Edits to an antibody Fv against a Streptomyces MarR family winged helix-turn-helix transcriptional regulator

Target: MTTPTGETLIYDAVEAIYNVVELSDIHIDELLSDLSLTRPLSDVVWVLDPRLPAITMSALATKLRCEPSTATFLIDRLVEKGLVERGSDAKDRRKTTVALTPAGVALRERQVIAMMTGSPLAKLAPDELRTLVELLEKALAGSPKKYRM

Starting Fv, numbered sequentially along each chain: VH: EVQLQESGPSLVKPSQTLSLTCSVTGDSVALGLRSWIRKFPGNKLEYMGYITLLGTIYYHPSLKSRISITRDTSKNQYYLQLNSVTTEDTATYYCASIDGDVWGAGTTVTVSS VL: DIVLTQSPATLSVTPGDSVSLSCRASQSVAEVLHWYQQKSHESPRLLIKYAKTLESGIPSRFSGSGSGTDFTLSINSVETEDFGMYFCQQGASNPLTFGGGTKLEIK

Predicted complex (target, then binder):
């Protein structure tokens, strides 16, 4: 017999997470509008971490959990906008890599700032945020990452 | 309203270090995309470098051996340091956002014996 | 480095004229090309971002066009407050670079 408290808490947590996500996006829409970006394109920019080496196209498709042709399409759109550039892998020059341009880095930084300043999570203390991240990572362990389009 | 204001010496001797401060008001220095730009005599502009919230740092390759951009969140300031200056570093120096939507008033620095 | 070549270097006009200022890039910058105005003793002011998007607070007589390597800033019916320097700047590749400028002056 599961306790009613456990079942009620799962429902409450799911609703809270949805509300937090919805509110956390309040400042991003202007950035996307200014750049004529769709959410899938913005999600690719978010995934490309400028602190890490350029990622291969195959690794990108895996990280996005999408077909290679979908990854190519999204990257083509971002190259057209000057937000992403292609290069050659240092260890295997036949492999195509992708990285943010300076404009892409700036866009990503604006997204980070908008999330930090506009998110309801900004009301939480650093220790509370660390605990939240740990709990969410525990819940996600072993699960496939959702592709976002 | 975000405002940027440069401060520092107007005259520096060759081989010395040029040190400039950008004071930020109306926003946290840590939450901005912070850059330094200079304008030479003859109206030529050069993008010297920038620092972002997440620690991405860029310096112009021709300056990389002698430039440093840093920030101090407790003072809400960020800084330019340019070592081993020559007369060719004579310019008006601006702090600005990387997007170019906010600029300081500029400070003119002359490098002369 | 991506070289941005602005032409003409100087443009002399009468208020009320319509003008176009050119910026050509040595290689594609996609749409990541910005336009600035700088009047005497003032800081640069952003006019147009990403080739075509008018910055908030800039008069609608300013417009931008182009993509890739060829870009144009247009001013419909120049006003006396528009005289000064105009610069283009690319953000597609490090190092970030500026054009040499066009001086818009009264005839």

All structures and binding outcomes here are computed rather than measured.

The starting Fv is the first reference, and design 1 adds VL A30M/L96F. In CDR-L1, VL Ala30 grazes target residues Val79 to Gly82; in CDR-L3, VL Leu96 rests on target Pro102. Carrying these edits, the binder is predicted to be greatly impaired in binding. No reliable complex emerges, perhaps because one of the larger side chains lacks room.

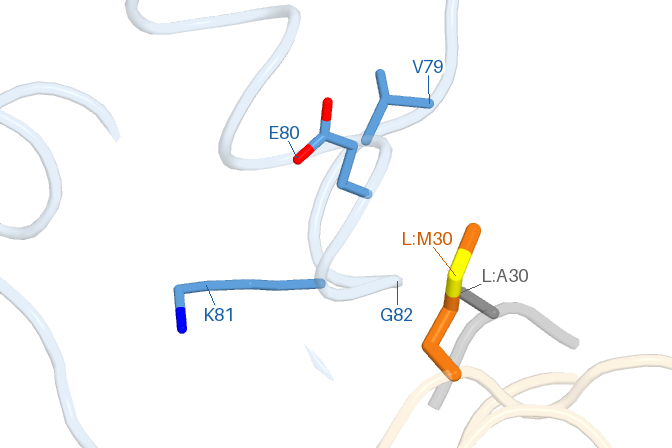
VL A30M near Val79 to Gly82, with the old side chain gray, the new one orange and target residues blue. Only one of the repeated predictions is pictured each time, with dashes for its possible hydrogen bonds; the text goes by what most predictions agree on, which may be fewer bonds.

Design 2 combines VH L31N and VL N94D. VH Leu31 (CDR-H1) lies against target Met116, and VL Asn94 (CDR-L3) against Pro102. By the model's reckoning, this variant is a far weaker binder than the reference. Its position is unresolved; polar or charged groups may suit these nonpolar partners poorly.

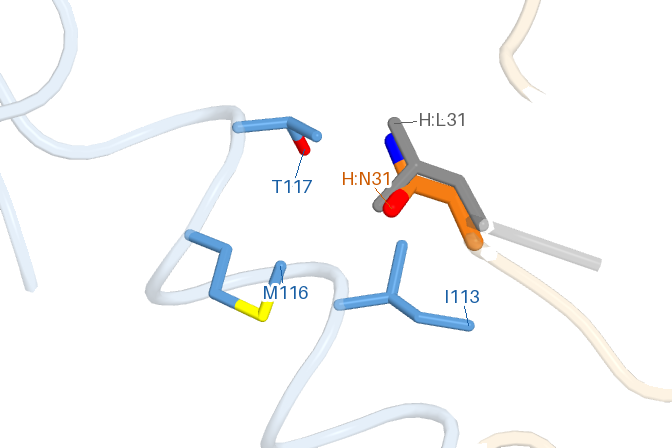
VH L31N with target Ile113, Met116 and Thr117.

Design 3 makes VL N94Y alone, replacing the asparagine beside target Pro102. The change increases predicted affinity, and this design becomes the reference. VL Tyr94 keeps the same partner, and its aromatic face probably covers the proline ring better.

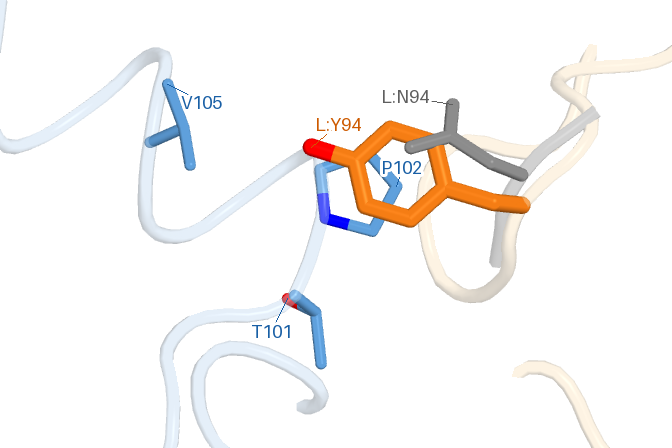
VL N94Y with target Thr101, Pro102 and Val105.

Design 4 pairs VH D101Y with VL E31D. VH Asp101 (CDR-H3) lightly touches target Arg110, as VL Glu31 does Lys81. According to the prediction, the variant binds far worse than the reference. It has no dependable placement. Removing or shortening an acid near a basic residue could matter, though such faint contacts hardly explain the loss.

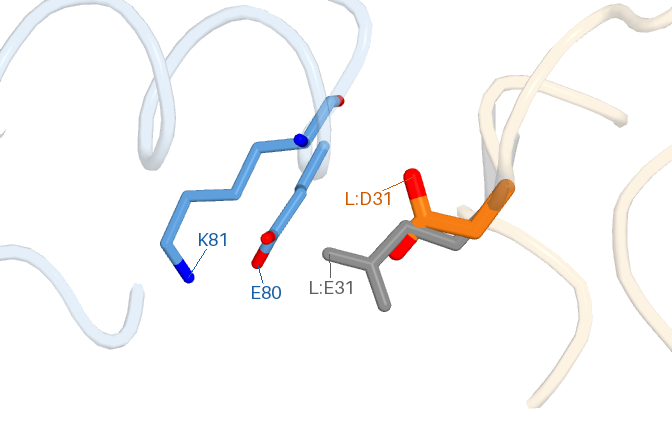
VL E31D with target Glu80 and Lys81.

Design 5 carries VH L31V/L53V. Both leucines contact target Met116, and the backbone of VH Leu53 (CDR-H2) hydrogen-bonds to Glu109. The variant is expected to bind far less strongly. The model cannot settle on a complex; the shorter valines may fail to reach the methionine.

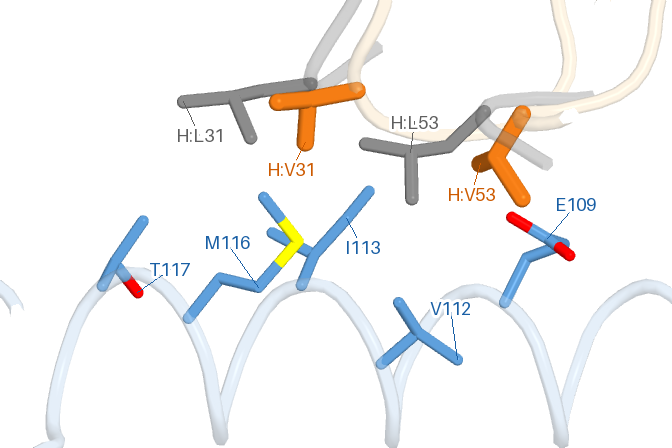
VH L53V/L31V laid onto the earlier pose, with target Glu109, Val112, Ile113, Met116 and Thr117.

Design 6 examines VH L53K with VL E31K/S93Y/L96M. VH Leu53 meets target Glu109 and Met116, and VL Glu31 skims Lys81. VL Ser93 lightly touches Pro102, which VL Leu96 contacts more fully. Predicted binding is greatly diminished, and the pose is uncertain. Lysines beside a methionine and another lysine are plausible liabilities, but neither is isolated.

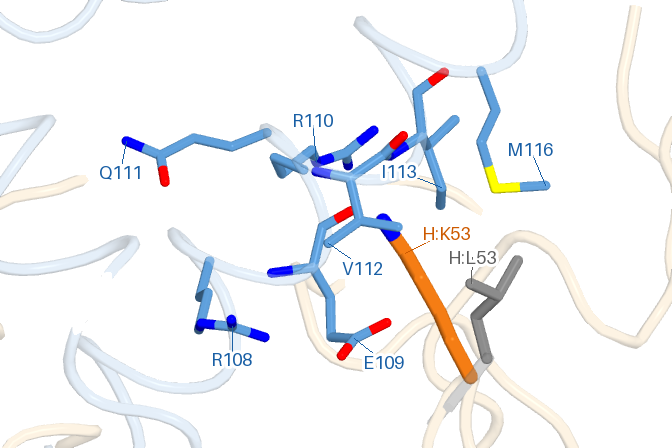
VH L53K laid onto the earlier pose, with target Arg108 to Ile113 and Met116.

Design 7 introduces VH L54P/T56S and VL A30D/L96N. VH Leu54 and Thr56 lie against target Arg51 and Pro50, respectively; VL Ala30 borders Val79 to Gly82, and VL Leu96 meets Pro102. With these edits, modelled binding is severely impaired, with no trustworthy arrangement. Proline could distort CDR-H2, or asparagine could cover Pro102 poorly.

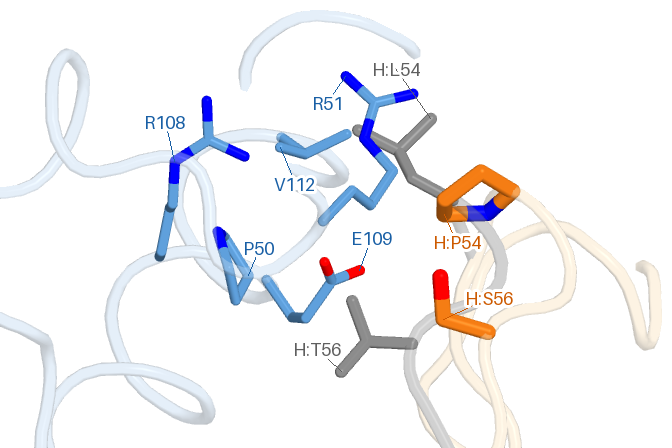
VH L54P/T56S laid onto the earlier pose, with target Pro50, Arg51, Arg108, Glu109 and Val112.

Design 8 has VH L31I/Y50A and VL V32I/S93R. VH Leu31 contacts target Met116, and VH Tyr50 contacts Val105. VL Val32 sits against Gly82 and Ala103, while VL Ser93 brushes Pro102. The model rates this variant a weaker binder than the reference. VL Ile32 keeps its partners, and salt bridges link VL Arg93 to target Glu85 and VL Lys49 to Asp34. Neither new VH residue holds a steady contact, so lost packing may outweigh the charge pairs.

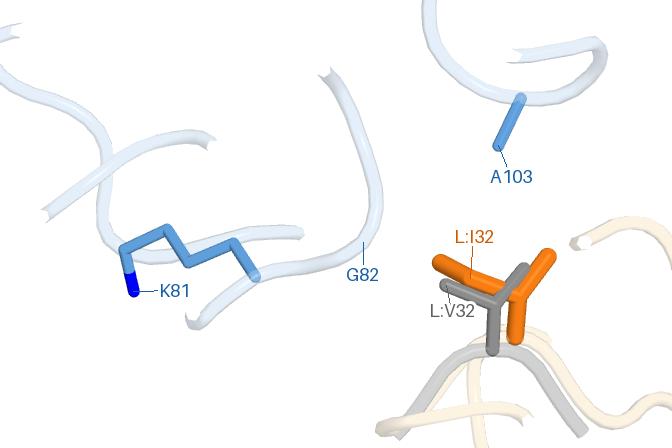
VL V32I with target Lys81, Gly82 and Ala103.

Design 9 joins VH T52L and VL A92K. VH Thr52 lies against target Glu109, and VL Ala92 grazes Gly82, Thr101 and Pro102. Together the edits raise predicted affinity, giving a new reference. VH Leu52 stays on Glu109, which gains a hydrogen bond from the VH Leu54 backbone. VL Lys92 extends along Gly82 and Thr101 to a salt bridge with Glu85. Its reach and charge probably help, although either edit could account for the gain.

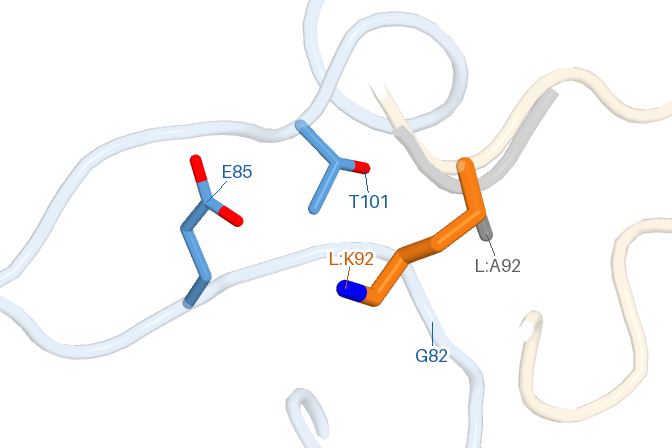
VL A92K with target Gly82, Glu85 and Thr101.

Design 10 tests VH L31V/L54N/I98T/D99L. VH Leu31 now contacts target Thr117, Leu54 bonds to Glu109, Ile98 skims Ala106, and Asp99 forms a salt bridge with Arg110. The prediction has this variant binding worse than the reference. VH Val31 and Thr98 make only faint contacts, Asn54 trades its hydrogen bond for contact with Arg51, and Leu99 touches Arg110 without pairing charges. Packing on target Ile113 and Met116 also recedes, and these losses apparently exceed small gains elsewhere.

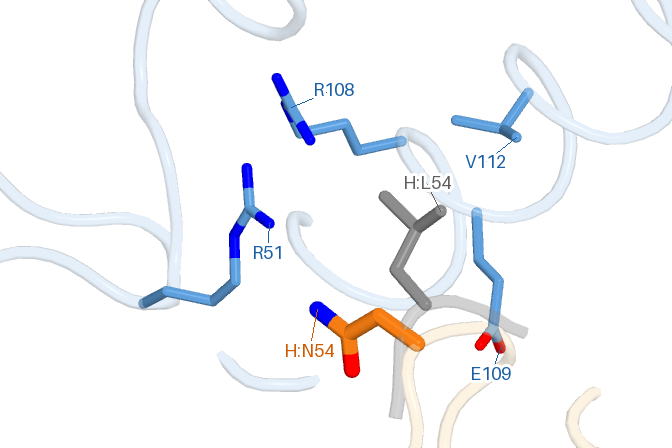
VH L54N with target Arg51, Arg108, Glu109 and Val112.

Design 11 makes VH L33Q/L52K. VH Leu33 spans target Ala106, Glu109 and Ile113, and VH Leu52 adjoins Glu109. The variant is expected to bind much less strongly and has no credible pose. Although lysine could pair with Glu109, this helix face may prefer nonpolar cover.

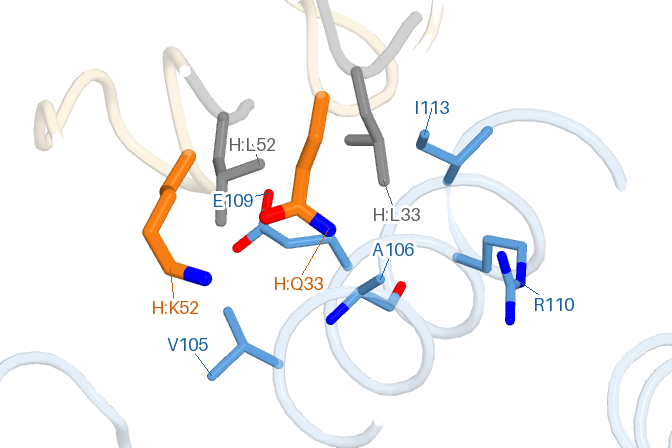
VH L33Q/L52K laid onto the earlier pose, with target Val105, Ala106, Glu109, Arg110 and Ile113.

Design 12 examines VH L33M with VL K92R/S93L/Y94A. VH Leu33 covers target Ala106, Glu109 and Ile113, while VL Lys92 meets Gly82, Thr101 and Glu85. VL Ser93 brushes Pro102 and VL Tyr94 rests on it. Computed binding is diminished. VH Met33 misses Ile113, VL Arg92 keeps only the salt bridge, and VL Leu93 and Ala94 scarcely reach the target. CDR-H2 loses contacts too, suggesting a generally looser fit.

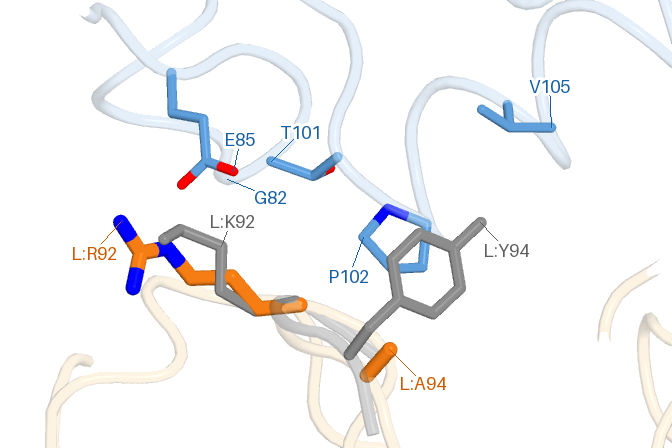
VL K92R/Y94A with target Gly82, Glu85, Thr101, Pro102 and Val105.

Design 13 makes VH T56E, where the threonine now just reaches target Arg51. Carrying it, the binder is essentially unchanged in predicted binding, and the reference stands. VH Glu56 grazes Pro50 without pairing with Arg51. The VH Leu54 hydrogen bond and VH Asp99 packing lapse, apparently at little cost.

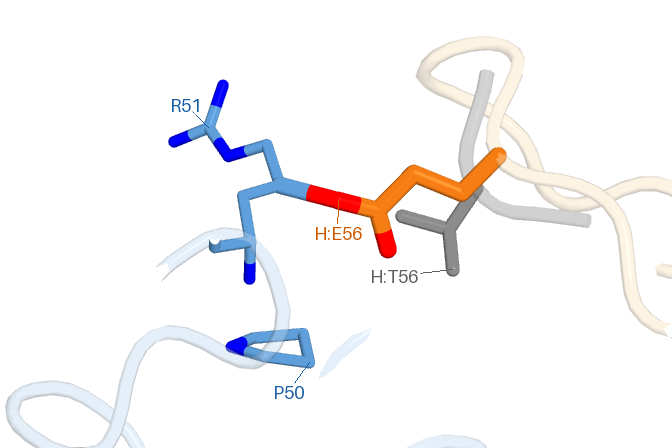
VH T56E with target Pro50 and Arg51.

Design 14 carries VH L53D/D99T. VH Leu53 bonds to target Glu109 and covers Val112 and Met116, while VH Asp99 pairs with Arg110. By the model's reckoning, the variant is a far weaker binder. VH Asp53 sits close to the like-charged Glu109, and VH Thr99 has no stable partner. Repulsion, lost packing and the missing salt bridge may all contribute.

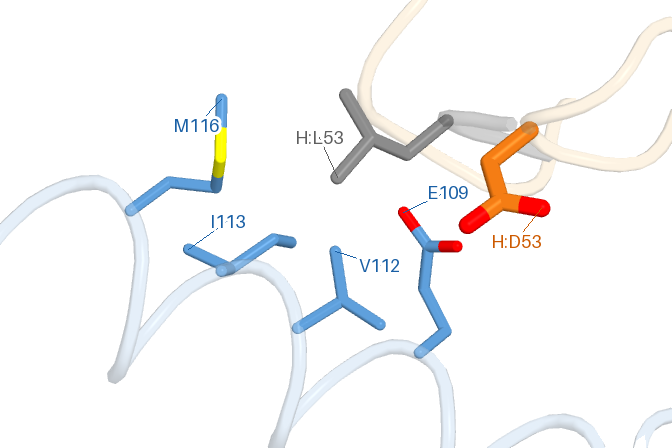
VH L53D with target Glu109, Val112, Ile113 and Met116.

Design 15 introduces VH A30L/L31Y/L54F/T56E. VH Ala30 has no steady partner, Leu31 contacts target Thr117, Leu54 bonds to Glu109, and Thr56 grazes Arg51. The edits increase predicted affinity, and this design becomes the reference. VH Leu30 remains unengaged, but Tyr31 spreads over target Ile113, Met116 and Thr117. VH Phe54 lies against Arg51 and Val112, and VH Glu56 now forms a salt bridge with Arg51. Further bridges join VH Asp101 to Arg110 and VL Lys49 to Asp34. Since T56E alone was neutral, the aromatic rings plausibly contribute, though individual shares are unknown.

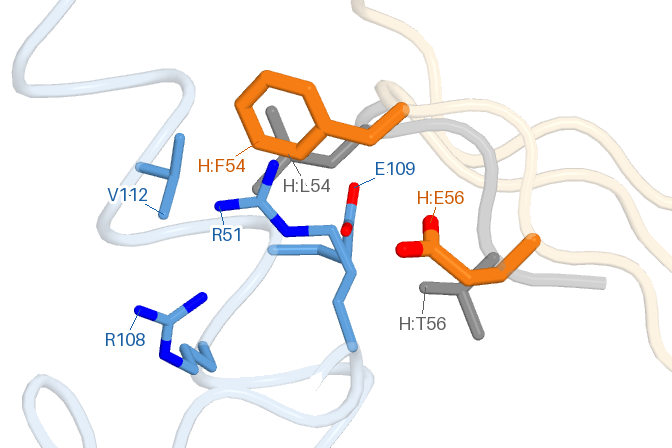
VH L54F/T56E with target Arg51, Arg108, Glu109 and Val112.

Design 16 makes VH F54D, replacing the ring against target Arg51 and Val112. According to the prediction, it binds worse than the reference. VH Asp54 forms a salt bridge with Arg51 but leaves Val112 to VH Leu53, and VH Leu33 loses Arg110. This single edit suggests that broad packing is worth more here than another charge pair.

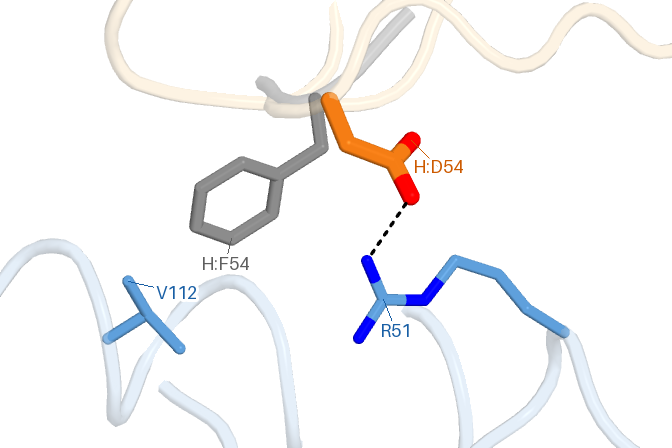
VH F54D with target Arg51 and Val112.

Design 15 is the best overall, with a confidently modelled interface and far better predicted binding than the start. It carries VH A30L/L31Y/T52L/L54F/T56E and VL A92K/N94Y.

Its sequence: VH: EVQLQESGPSLVKPSQTLSLTCSVTGDSVLYGLRSWIRKFPGNKLEYMGYILLFGEIYYHPSLKSRISITRDTSKNQYYLQLNSVTTEDTATYYCASIDGDVWGAGTTVTVSS VL: DIVLTQSPATLSVTPGDSVSLSCRASQSVAEVLHWYQQKSHESPRLLIKYAKTLESGIPSRFSGSGSGTDFTLSINSVETEDFGMYFCQQGKSYPLTFGGGTKLEIK

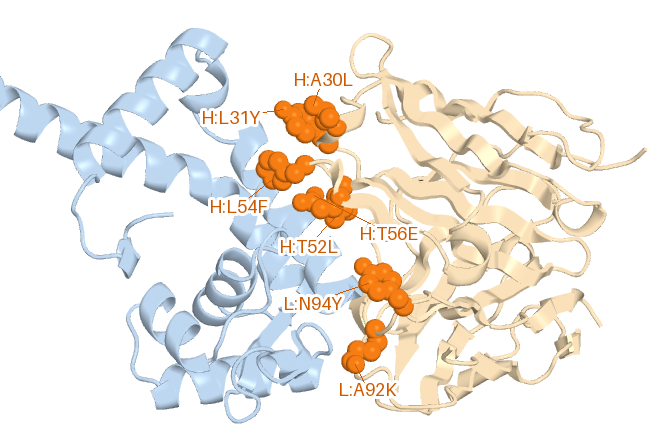
The final complex, with target pale blue, binder pale orange and side chains differing from the start as orange spheres.

The predictions favor large, mainly nonpolar side chains along the target helix from Glu109 to Thr117: tyrosine at VH 31, leucines at VH 33, 52 and 53, and phenylalanine at VH 54. Around target Pro102 they favor tyrosine at VL 94 and leucine at VL 96. VL Val32 covers Gly82 and Ala103, VL Tyr50 meets Leu35, and VL Lys92 lies along Gly82 and Thr101, though its bridge to Glu85 does not persist. Backbone hydrogen bonds join VH Leu53 to Glu109 and VL Gly91 to Ala103.

Complementary charges accompany this packing: VH Asp99 and Asp101 with target Arg110, VH Glu56 with Arg51, and VL Lys49 with Asp34. The predictions disfavor shrinking the nonpolar contact residues or making them polar, placing an acid at VH 53, removing the acids facing Arg110, and trading packing for a salt bridge. Only the preferences at VL 94 and VH 54 rest on single edits; the others are inferred from combinations and modelled contacts.